Substitutions in a nanobody designed against ClpS

Our target is the ATP-dependent Clp protease adaptor ClpS from a Flavobacteriales bacterium.

Target sequence: MFVSDIKQNTKVKTKTKSTQDISARIILFNDEWHTFEEVIDQIILATGYRTAKAQAKTWEVHTKGKSTIYSGDLHKCLNISCILEKIGLSTEVQY

Starting nanobody, numbered sequentially rather than by an antibody scheme: EVQLLESGGGLVQAGDSLRLSCAASGRTSSISVNGWFRQAPGKEREFVAAIIVLFGDTYYADSVKGRFTISRDNAKNTVYLQMNSLKPEDTAIYYCAAGDKAFMRVPTGESLYDYWGQGTQVTVSS

Computed backbone of the complex, before any changes:
Amino acid sequence: MFVSDIKQNTKVKTKTKSTQDISARIILFNDEWHTFEEVIDQIILATGYRTAKAQAKTWEVHTKGKSTIYSGDLHKCLNISCILEKIGLSTEVQY
Amino acid sequence: EVQLLESGGGLVQAGDSLRLSCAASGRTSSISVNGWFRQAPGKEREFVAAIIVLFGDTYYADSVKGRFTISRDNAKNTVYLQMNSLKPEDTAIYYCAAGDKAFMRVPTGESLYDYWGQGTQVTVSS
């Protein structure tokens, strides 16, 4: 039976709740009290990024005053914020 | 436990060029920032130039931008100051400085540097 009156399964919405990581972001702000090495090391600890990426983010914080460290899942953003703030860095989670 | 030795100073005429060198010895692997400062007679010592070792980026006092260039030879642990288009107001004792920590600020403050050379005289006659 290939009559076109077969109901489309349009009510199956697997996306009625957002699971997109881009729903939040974690921003790190510059300060003049930490060394480049302290900030680079803390970003690596918080994110698992390779050194080169952490250096690039740290350089952006220095030159632009702030950097978005990660965009995605809110829980991950909050965890990154927590780790960064353990050494007194200033962060903001935007969602 | 880092020792710094400046060389290359001297007497030159306005418009001339001069290159200063700063050789580091001792625990040189700890150096994260290098700087040049100068002190004219009767004046406070002032920032001239700096280089961040990790990033290689440079900073200059406004009075020397475009005329002076700082550079570093990492293999020789030697920092250079190329001084072009010299003016009588550049006359000063030039000090090499180094710090173990590079803070996330423009590195113009003397307190950011842990080690200092004895200085080399640069005199620019008109």
């Amino acid at each position: 039976m290939f009559v076109s009156d077969i109901k489309q399964n349009t009510k199956v919405k697997t996306k009625t709740k957002s699971t997109q990581d881009i729903s939040a972001r974690i921003i790190l702000f510059n300060d003049e009290w930490h060394t480049f090495e302290e900030v680079i090391d803390q970003i690596i600890l918080a994110t698992g990024y390779r050194t080169a990426k952490a250096q690039a983010k740290t350089w952006e914080v220095h030159t632009k005053g702030k950097s978005t460290i990660y965009s995605g899942d809110l829980h991950k953003c909050l965890n990154i914020s927590c780790i960064l703030e353990k050494i007194g860095l200033s962060t903001e989670v935007q969602y | 436990e880092v020792q710094l030795l400046e060389s290359g100073g001297g007497l030159v005429q306005a418009g001339d060029s001069l290159r200063l060198s700063c050789a580091a010895s001792g625990r040189t692997s700890s150096i994260s920032v290098n700087g040049w400062f100068r002190q004219a007679p009767g004046k406070e010592r002032e920032f001239v130039a700096a280089i961040i070792v990790l990033f290689g980026d440079t900073y200059y006092a406004d009075s020397v931008k475009g005329r002076f260039t700082i550079s570093r030879d990492n293999a020789k642990n030697t920092v250079y100051l190329q001084m072009n288009s010299l003016k009588p107001e550049d006359t000063a004792i030039y000090y090499c400085a180094a710090g173990d920590k590079a803070f996330m600020r423009v590195p113009t403050g003397e307190s950011l540097y842990d080690y200092w050379g004895q200085g080399t005289q640069v005199t620019v006659s008109s």

Every structure and binding effect we discuss is inferred by computation, and none has been measured.

We begin with D to K at position 57, in the binder's CDR2, and this variant outperforms the starting design in silico. Both side chains lie against the target's W59. Lysine's longer hydrocarbon stem may suit that ring better than aspartate's short, charged side chain, although the contacts themselves show no difference. K57 is carried into the running best.

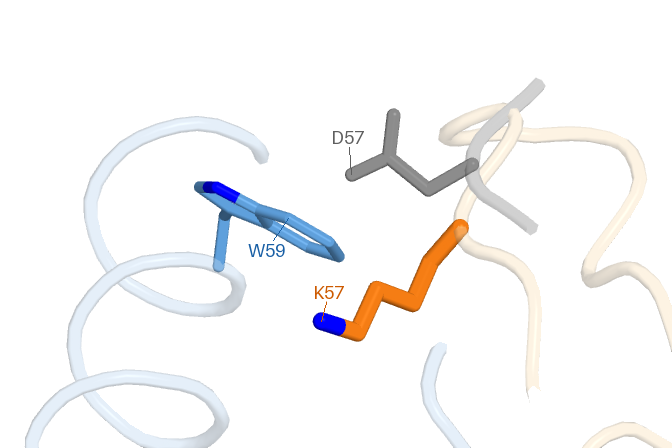
D to K at position 57 beside the target's W59, with the old side chain gray, the new one orange and the target blue. Each close-up shows one of several predicted models, with close polar atoms joined by dashes; the text goes by what most predictions agree on, which may be fewer bonds.

Next come F to Y at position 55 and K to P at position 57, in CDR2, with F to L at position 103, in CDR3. The combination is predicted to be damaging. Tyrosine leaves the target's F36 and W59 for I40 and Q55, hydrogen bonding to the Q55 backbone. Proline still meets the target's W59, while leucine keeps T35 but loses W33 and H34. Lost aromatic packing is a plausible cost, and we keep the running best.

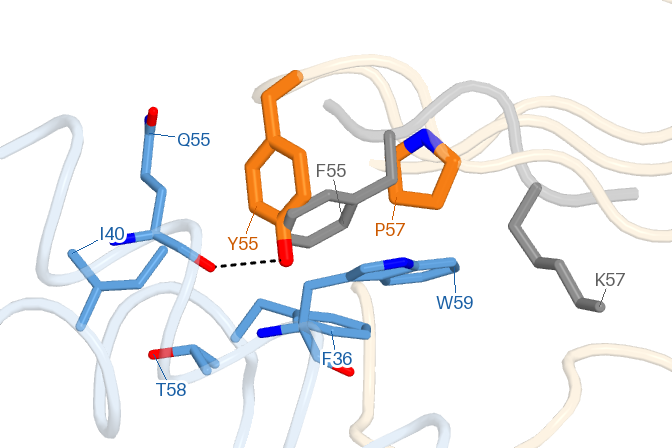
F to Y at position 55 and K to P at position 57, near the target's F36, I40, Q55 and W59.

With F to A at position 55 and A to N at position 102, in CDR3, the binder underperforms badly in silico. It cannot be placed reliably on the target, so we have no new contacts to read. Both original residues touch the target's F36, which suggests that this patch is sensitive.

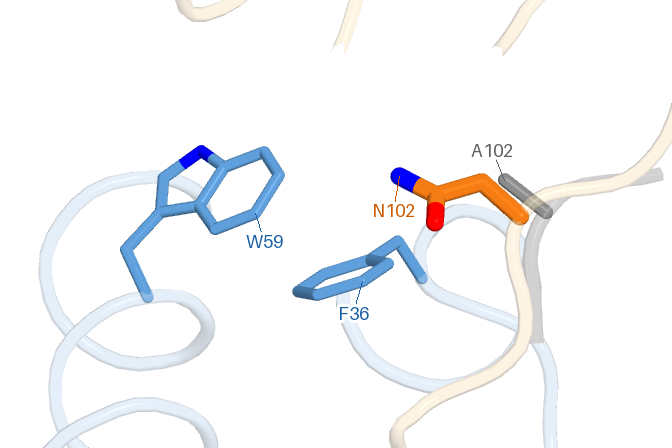
A to N at position 102, with the target's F36 and W59.

Now take Y to L at position 59, A to L at position 102 and R to Q at position 105. These are predicted to be severely damaging. In CDR2, the leucine has no hydroxyl to continue tyrosine's hydrogen bond to the target's H62. The two new CDR3 residues keep the old partners, but the binder's I52 shifts from the target's F36 to W59, and the binder's F103 and M104 lose some packing. The larger residue at 102 may be crowding its neighbours.

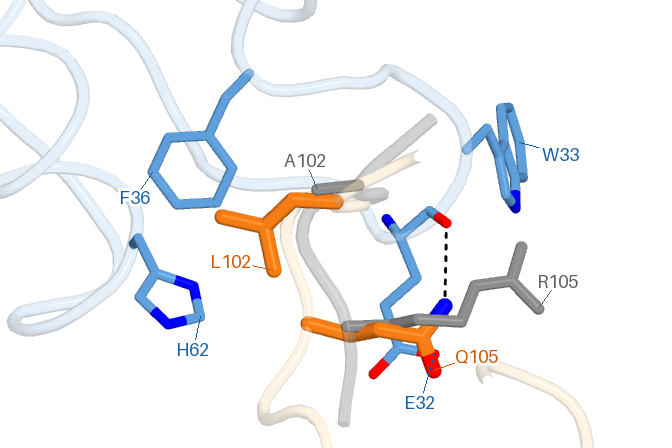
R to Q at position 105 and A to L at position 102, with the target's E32, W33, F36 and H62.

A variant combining L to E at position 54, A to I at position 102 and R to W at position 105 underperforms in silico. Glutamate, in CDR2, gives up a faint touch on the target's I40 and Q55. Tryptophan rests on the target's D31 and E32 without arginine's hydrogen bond. Isoleucine holds on to the target's F36, yet the binder's I52 and F103 again lose packing, which would fit crowding around position 102.

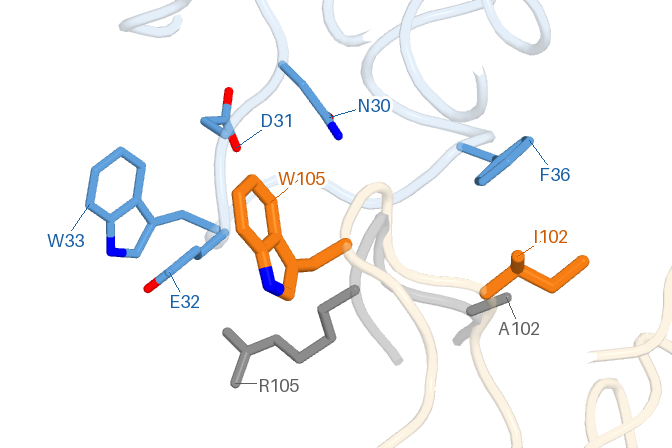
R to W at position 105 and A to I at position 102, near the target's D31, E32 and F36.

On its own, Y to T at position 59 is predicted to be damaging. The hydrogen bond to the target's H62 disappears, and threonine finds no lasting partner. Some CDR3 packing on the target's H34 and T35 goes too. Threonine also has a hydroxyl, so the likely lesson is reach: tyrosine's ring carries that group much farther from the backbone.

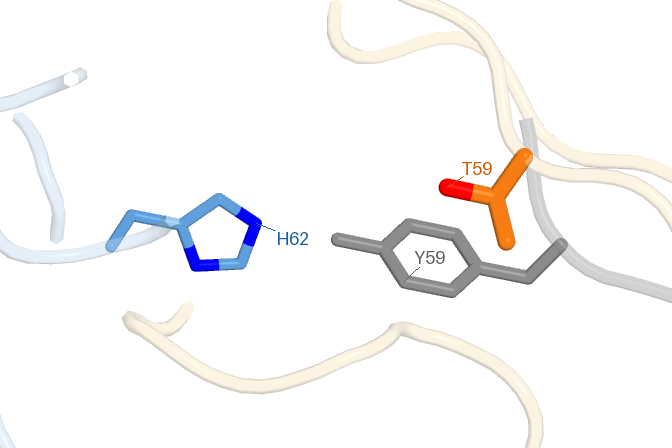
Y to T at position 59, with the target's H62.

We turn to S to K at position 32, in CDR1, and G to P at position 109, in CDR3. The pair is predicted to be advantageous. Where serine has no stable contact, lysine lies against the target's E37 and forms a salt bridge with it. Proline stays clear of the target but might stiffen the loop. Either could explain the gain, which comes despite the binder's R105 losing its hydrogen bond to the target's E32 backbone. Both join K57 in the running best.

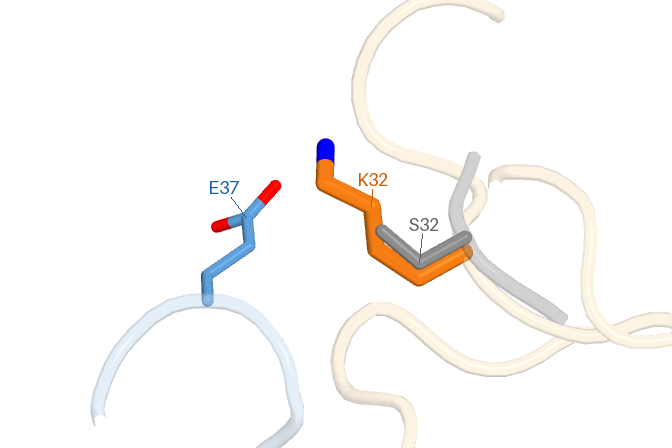
S to K at position 32, with the target's E37.

The next variant carries L to R at position 54, K to R at position 101 and F to N at position 103, and it underperforms by a wide margin in silico. The binder's R54 gains a hydrogen bond to the target's Q55 and a salt bridge to E37, but the binder's K32 loses its own bridge to that glutamate. Position 101 still touches the target's T35. Asparagine trades packing on the target's W33, H34 and T35 for a hydrogen bond to the E32 backbone. New polar contacts apparently fail to repay what is lost.

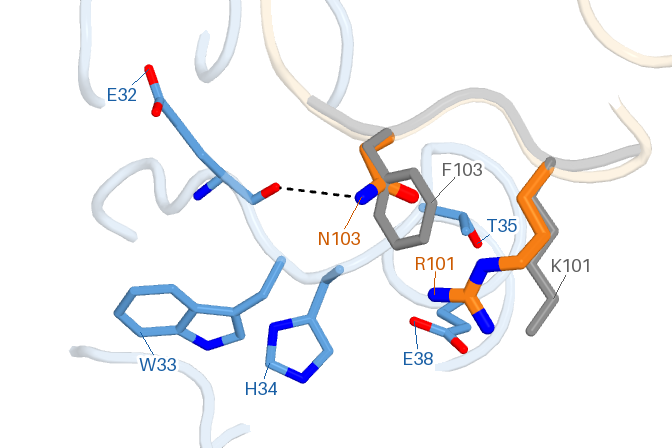
F to N at position 103 and K to R at position 101, near the target's E32, W33, H34 and T35.

Here is a single substitution, F to V at position 55, and it is predicted to be highly damaging. Phenylalanine spans the target's F36, Q55 and W59, whereas valine reaches only Q55. Farther off, the binder's K32 lets go of the target's E37. This time we can assign the loss to one position, and infer that a small branched side chain cannot replace a broad ring against these aromatic residues.

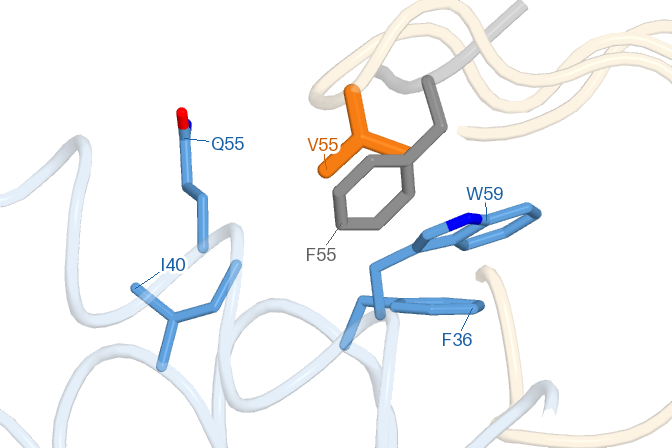
F to V at position 55, among the target's F36, I40, Q55 and W59.

Pairing F to V at position 55 with A to F at position 102 gives a variant that greatly underperforms the running best in silico. Valine touches the target's Q55 and W59 but still misses F36. The new phenylalanine keeps alanine's contacts with the target's F36 and extends to H62, yet a ring supplied from CDR3 does not rescue the design.

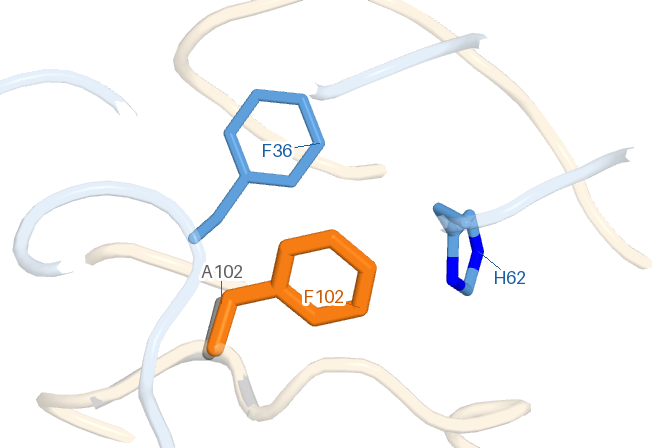
A to F at position 102, with the target's F36 and H62.

Consider V to A at position 33, K to E at position 57 and D to L at position 100. Together they are predicted to be tolerated, with essentially no change, so the running best stays. The binder's positions 33, in CDR1, and 100, in CDR3, have no persistent target contact before or after. Glutamate leans on the target's W59 as lysine does, suggesting that position 57 does not need a positive charge.

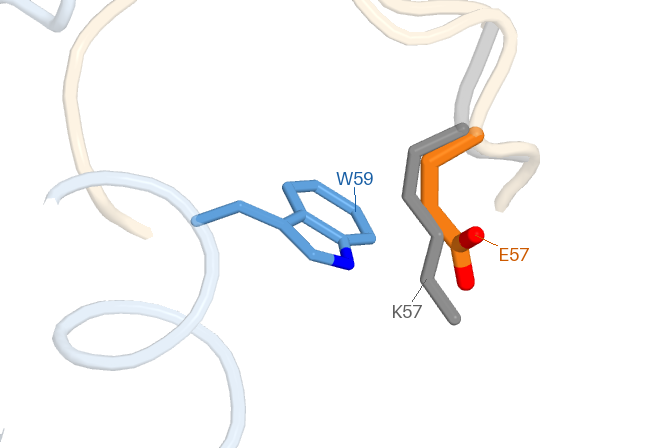
K to E at position 57, beside the target's W59.

F to V at position 55, Y to N at position 59 and R to M at position 105 are jointly predicted to be very damaging. Valine loses the target's F36, and asparagine loses H62. In the running best, the binder's R105 forms a salt bridge with the target's E32; methionine replaces that with a backbone hydrogen bond and added packing on W33. Since valine is so costly alone, we learn little about the other two.

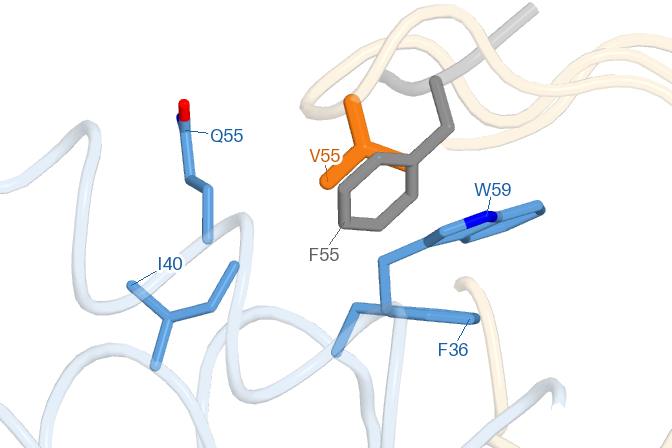
F to V at position 55, with the target's F36, I40, Q55 and W59.

When F to G at position 55 accompanies R to P at position 105, the variant underperforms severely in silico, and no dependable complex emerges. Glycine removes the ring that covers the target's F36 and W59. Proline removes the charge that pairs with the target's E32 and restricts the backbone. Either could unsettle the interface.

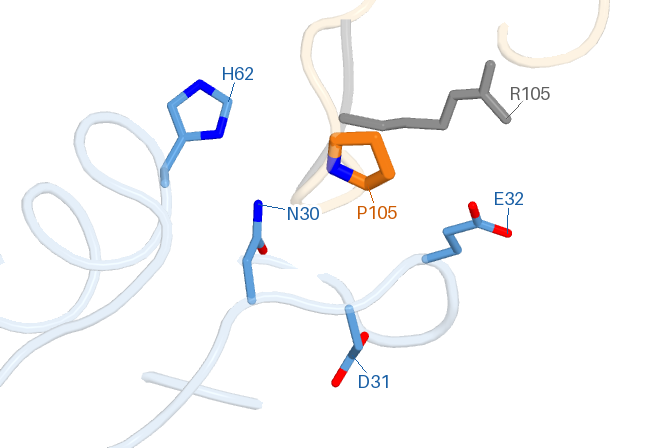
R to P at position 105, near the target's N30, D31, E32 and H62.

Now we have F to Y at position 55, A to S at position 102 and F to Q at position 103, a set predicted to be strongly damaging. The binder's placement is too uncertain to describe. Each substitution adds polarity where the original residues cover the target from W33 to F36, and burying polar groups without partners may be the cost.

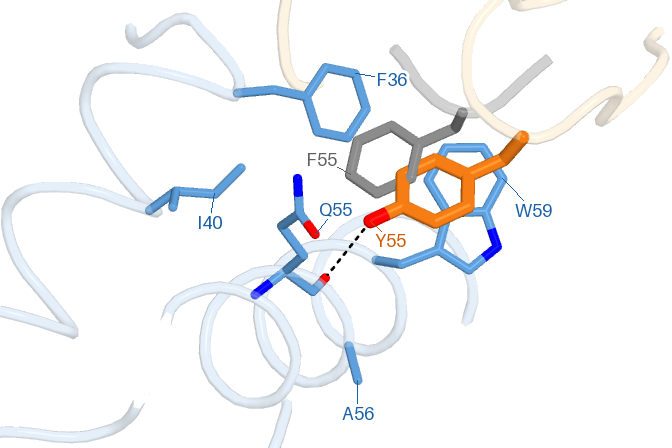
F to Y at position 55, among the target's F36, I40, Q55, A56 and W59.

With K to N at position 101 and R to Y at position 105, both in CDR3, the design underperforms in silico. Asparagine still meets the target's T35 and tyrosine still meets E32, but the salt bridge to E32 is gone. Both substitutions remove positive charge near an acidic stretch of the target, which may explain the result.

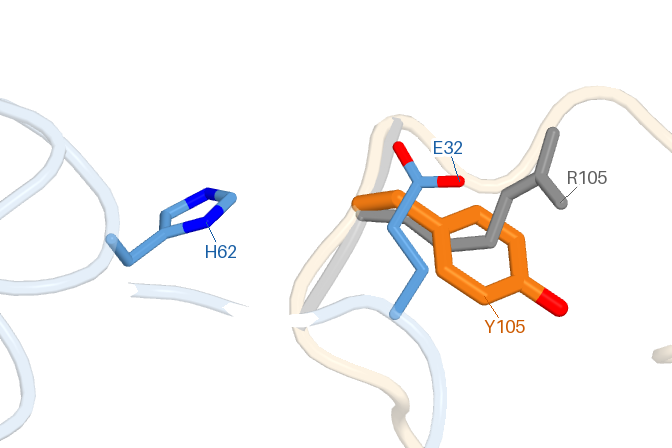
R to Y at position 105, with the target's E32 and H62.

Two shortened side chains, I to V at position 52, in CDR2, and R to S at position 105, are predicted to be damaging. Valine preserves the contact with the target's F36. Serine touches the target's E32 but cannot form a salt bridge, and the binder's M104 slips off the target's T35. This again hints at a role for arginine, though valine may share the blame.

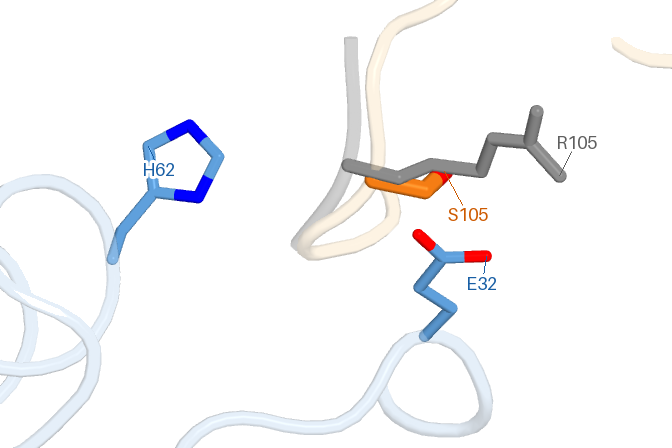
R to S at position 105, with the target's E32 and H62.

The following variant has F to L at position 103, M to H at position 104 and R to K at position 105. It underperforms drastically in silico and yields no trustworthy bound structure. In the running best, M104 nestles among the target's T35, F36, V39, T58, V61 and H62, while its backbone hydrogen bonds to N30 and H34. A rigid, polar histidine may fit that pocket poorly, but its neighbours change too.

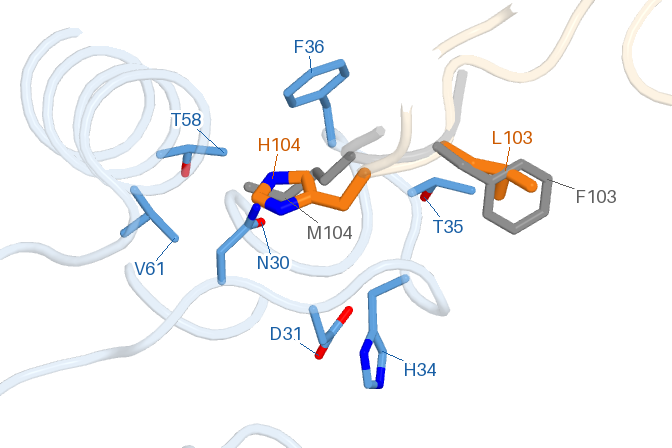
M to H at position 104 and F to L at position 103, near the target's H34, T35, F36, T58 and V61.

Then come F to V at position 55, M to T at position 104 and R to K at position 105, predicted to be severely damaging. Again the modelled complex is unreliable. Threonine is probably too short to fill methionine's pocket, although valine at 55 could account for a large loss by itself.

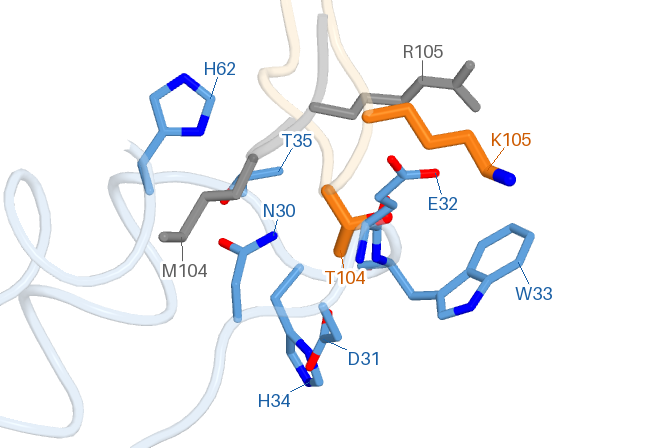
M to T at position 104 and R to K at position 105, laid onto the earlier design's pose, with the target's N30 through T35 and H62.

We move to V to L at position 33, G to D at position 56 and K to G at position 57. This variant outperforms the running best in silico, and all three substitutions are kept. The binder's positions 33 and 56 make no sustained target contact in either form, and glycine only grazes the target's W59, where lysine lies against it. The contacts do not explain this gain.

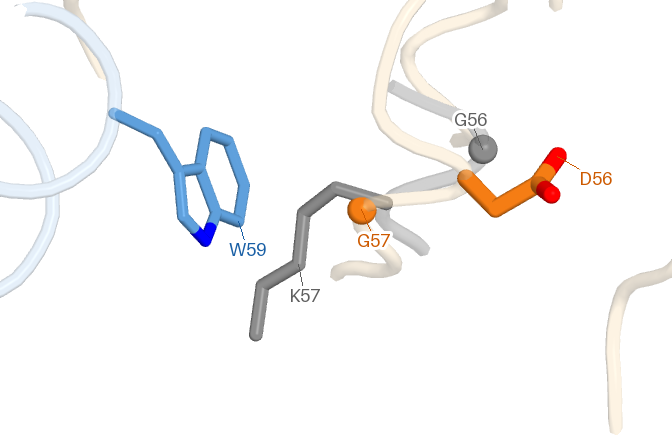
K to G at position 57 and G to D at position 56, with the target's W59.

That variant is the best overall, and it far outperforms the starting design in silico. It differs from the start by K32, L33, D56, G57 and P109.

Final sequence: EVQLLESGGGLVQAGDSLRLSCAASGRTSSIKLNGWFRQAPGKEREFVAAIIVLFDGTYYADSVKGRFTISRDNAKNTVYLQMNSLKPEDTAIYYCAAGDKAFMRVPTPESLYDYWGQGTQVTVSS

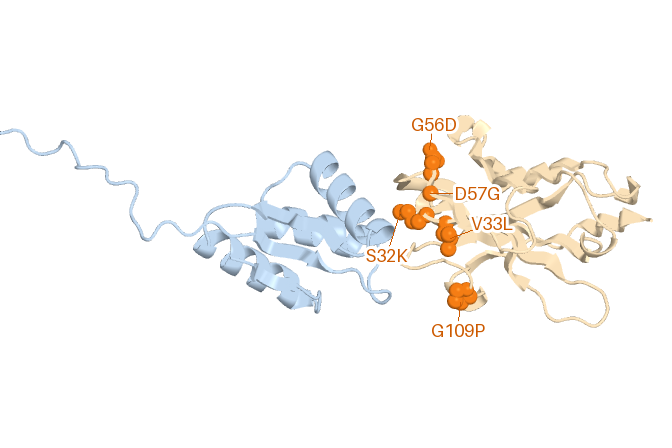
The whole final complex, with the target pale blue, the binder pale orange and side chains that differ from the start as orange spheres.

So what does ClpS want from a binder? The predictions favor a nonpolar cover over the target's F36, built from the binder's I52, F55, A102 and M104 and secured by CDR3 backbone hydrogen bonds to the target's N30, H34 and F36. The clearest evidence supports phenylalanine at binder position 55, spanning the target's F36 and W59, and tyrosine at binder position 59, long enough to reach the target's H62.

More tentatively, because these residues change only in company, the predictions favor a small alanine at 102, an aromatic ring at 103 over the target's W33 to T35, and a flexible, nonpolar methionine at 104. They also lean toward lysine at 101 and arginine at 105, near the target's acidic loop, and toward the binder's K32 together with P109. The salt bridges seen along the way are not among the final design's modelled contacts, so we should not treat them as essential.

The predictions argue against shrinking binder positions 55 or 59, enlarging 102, or exchanging aromatic packing for polar contacts. Binder position 57 is far more permissive, and every computed gain comes from substitutions around the edge that leave the central residues in place.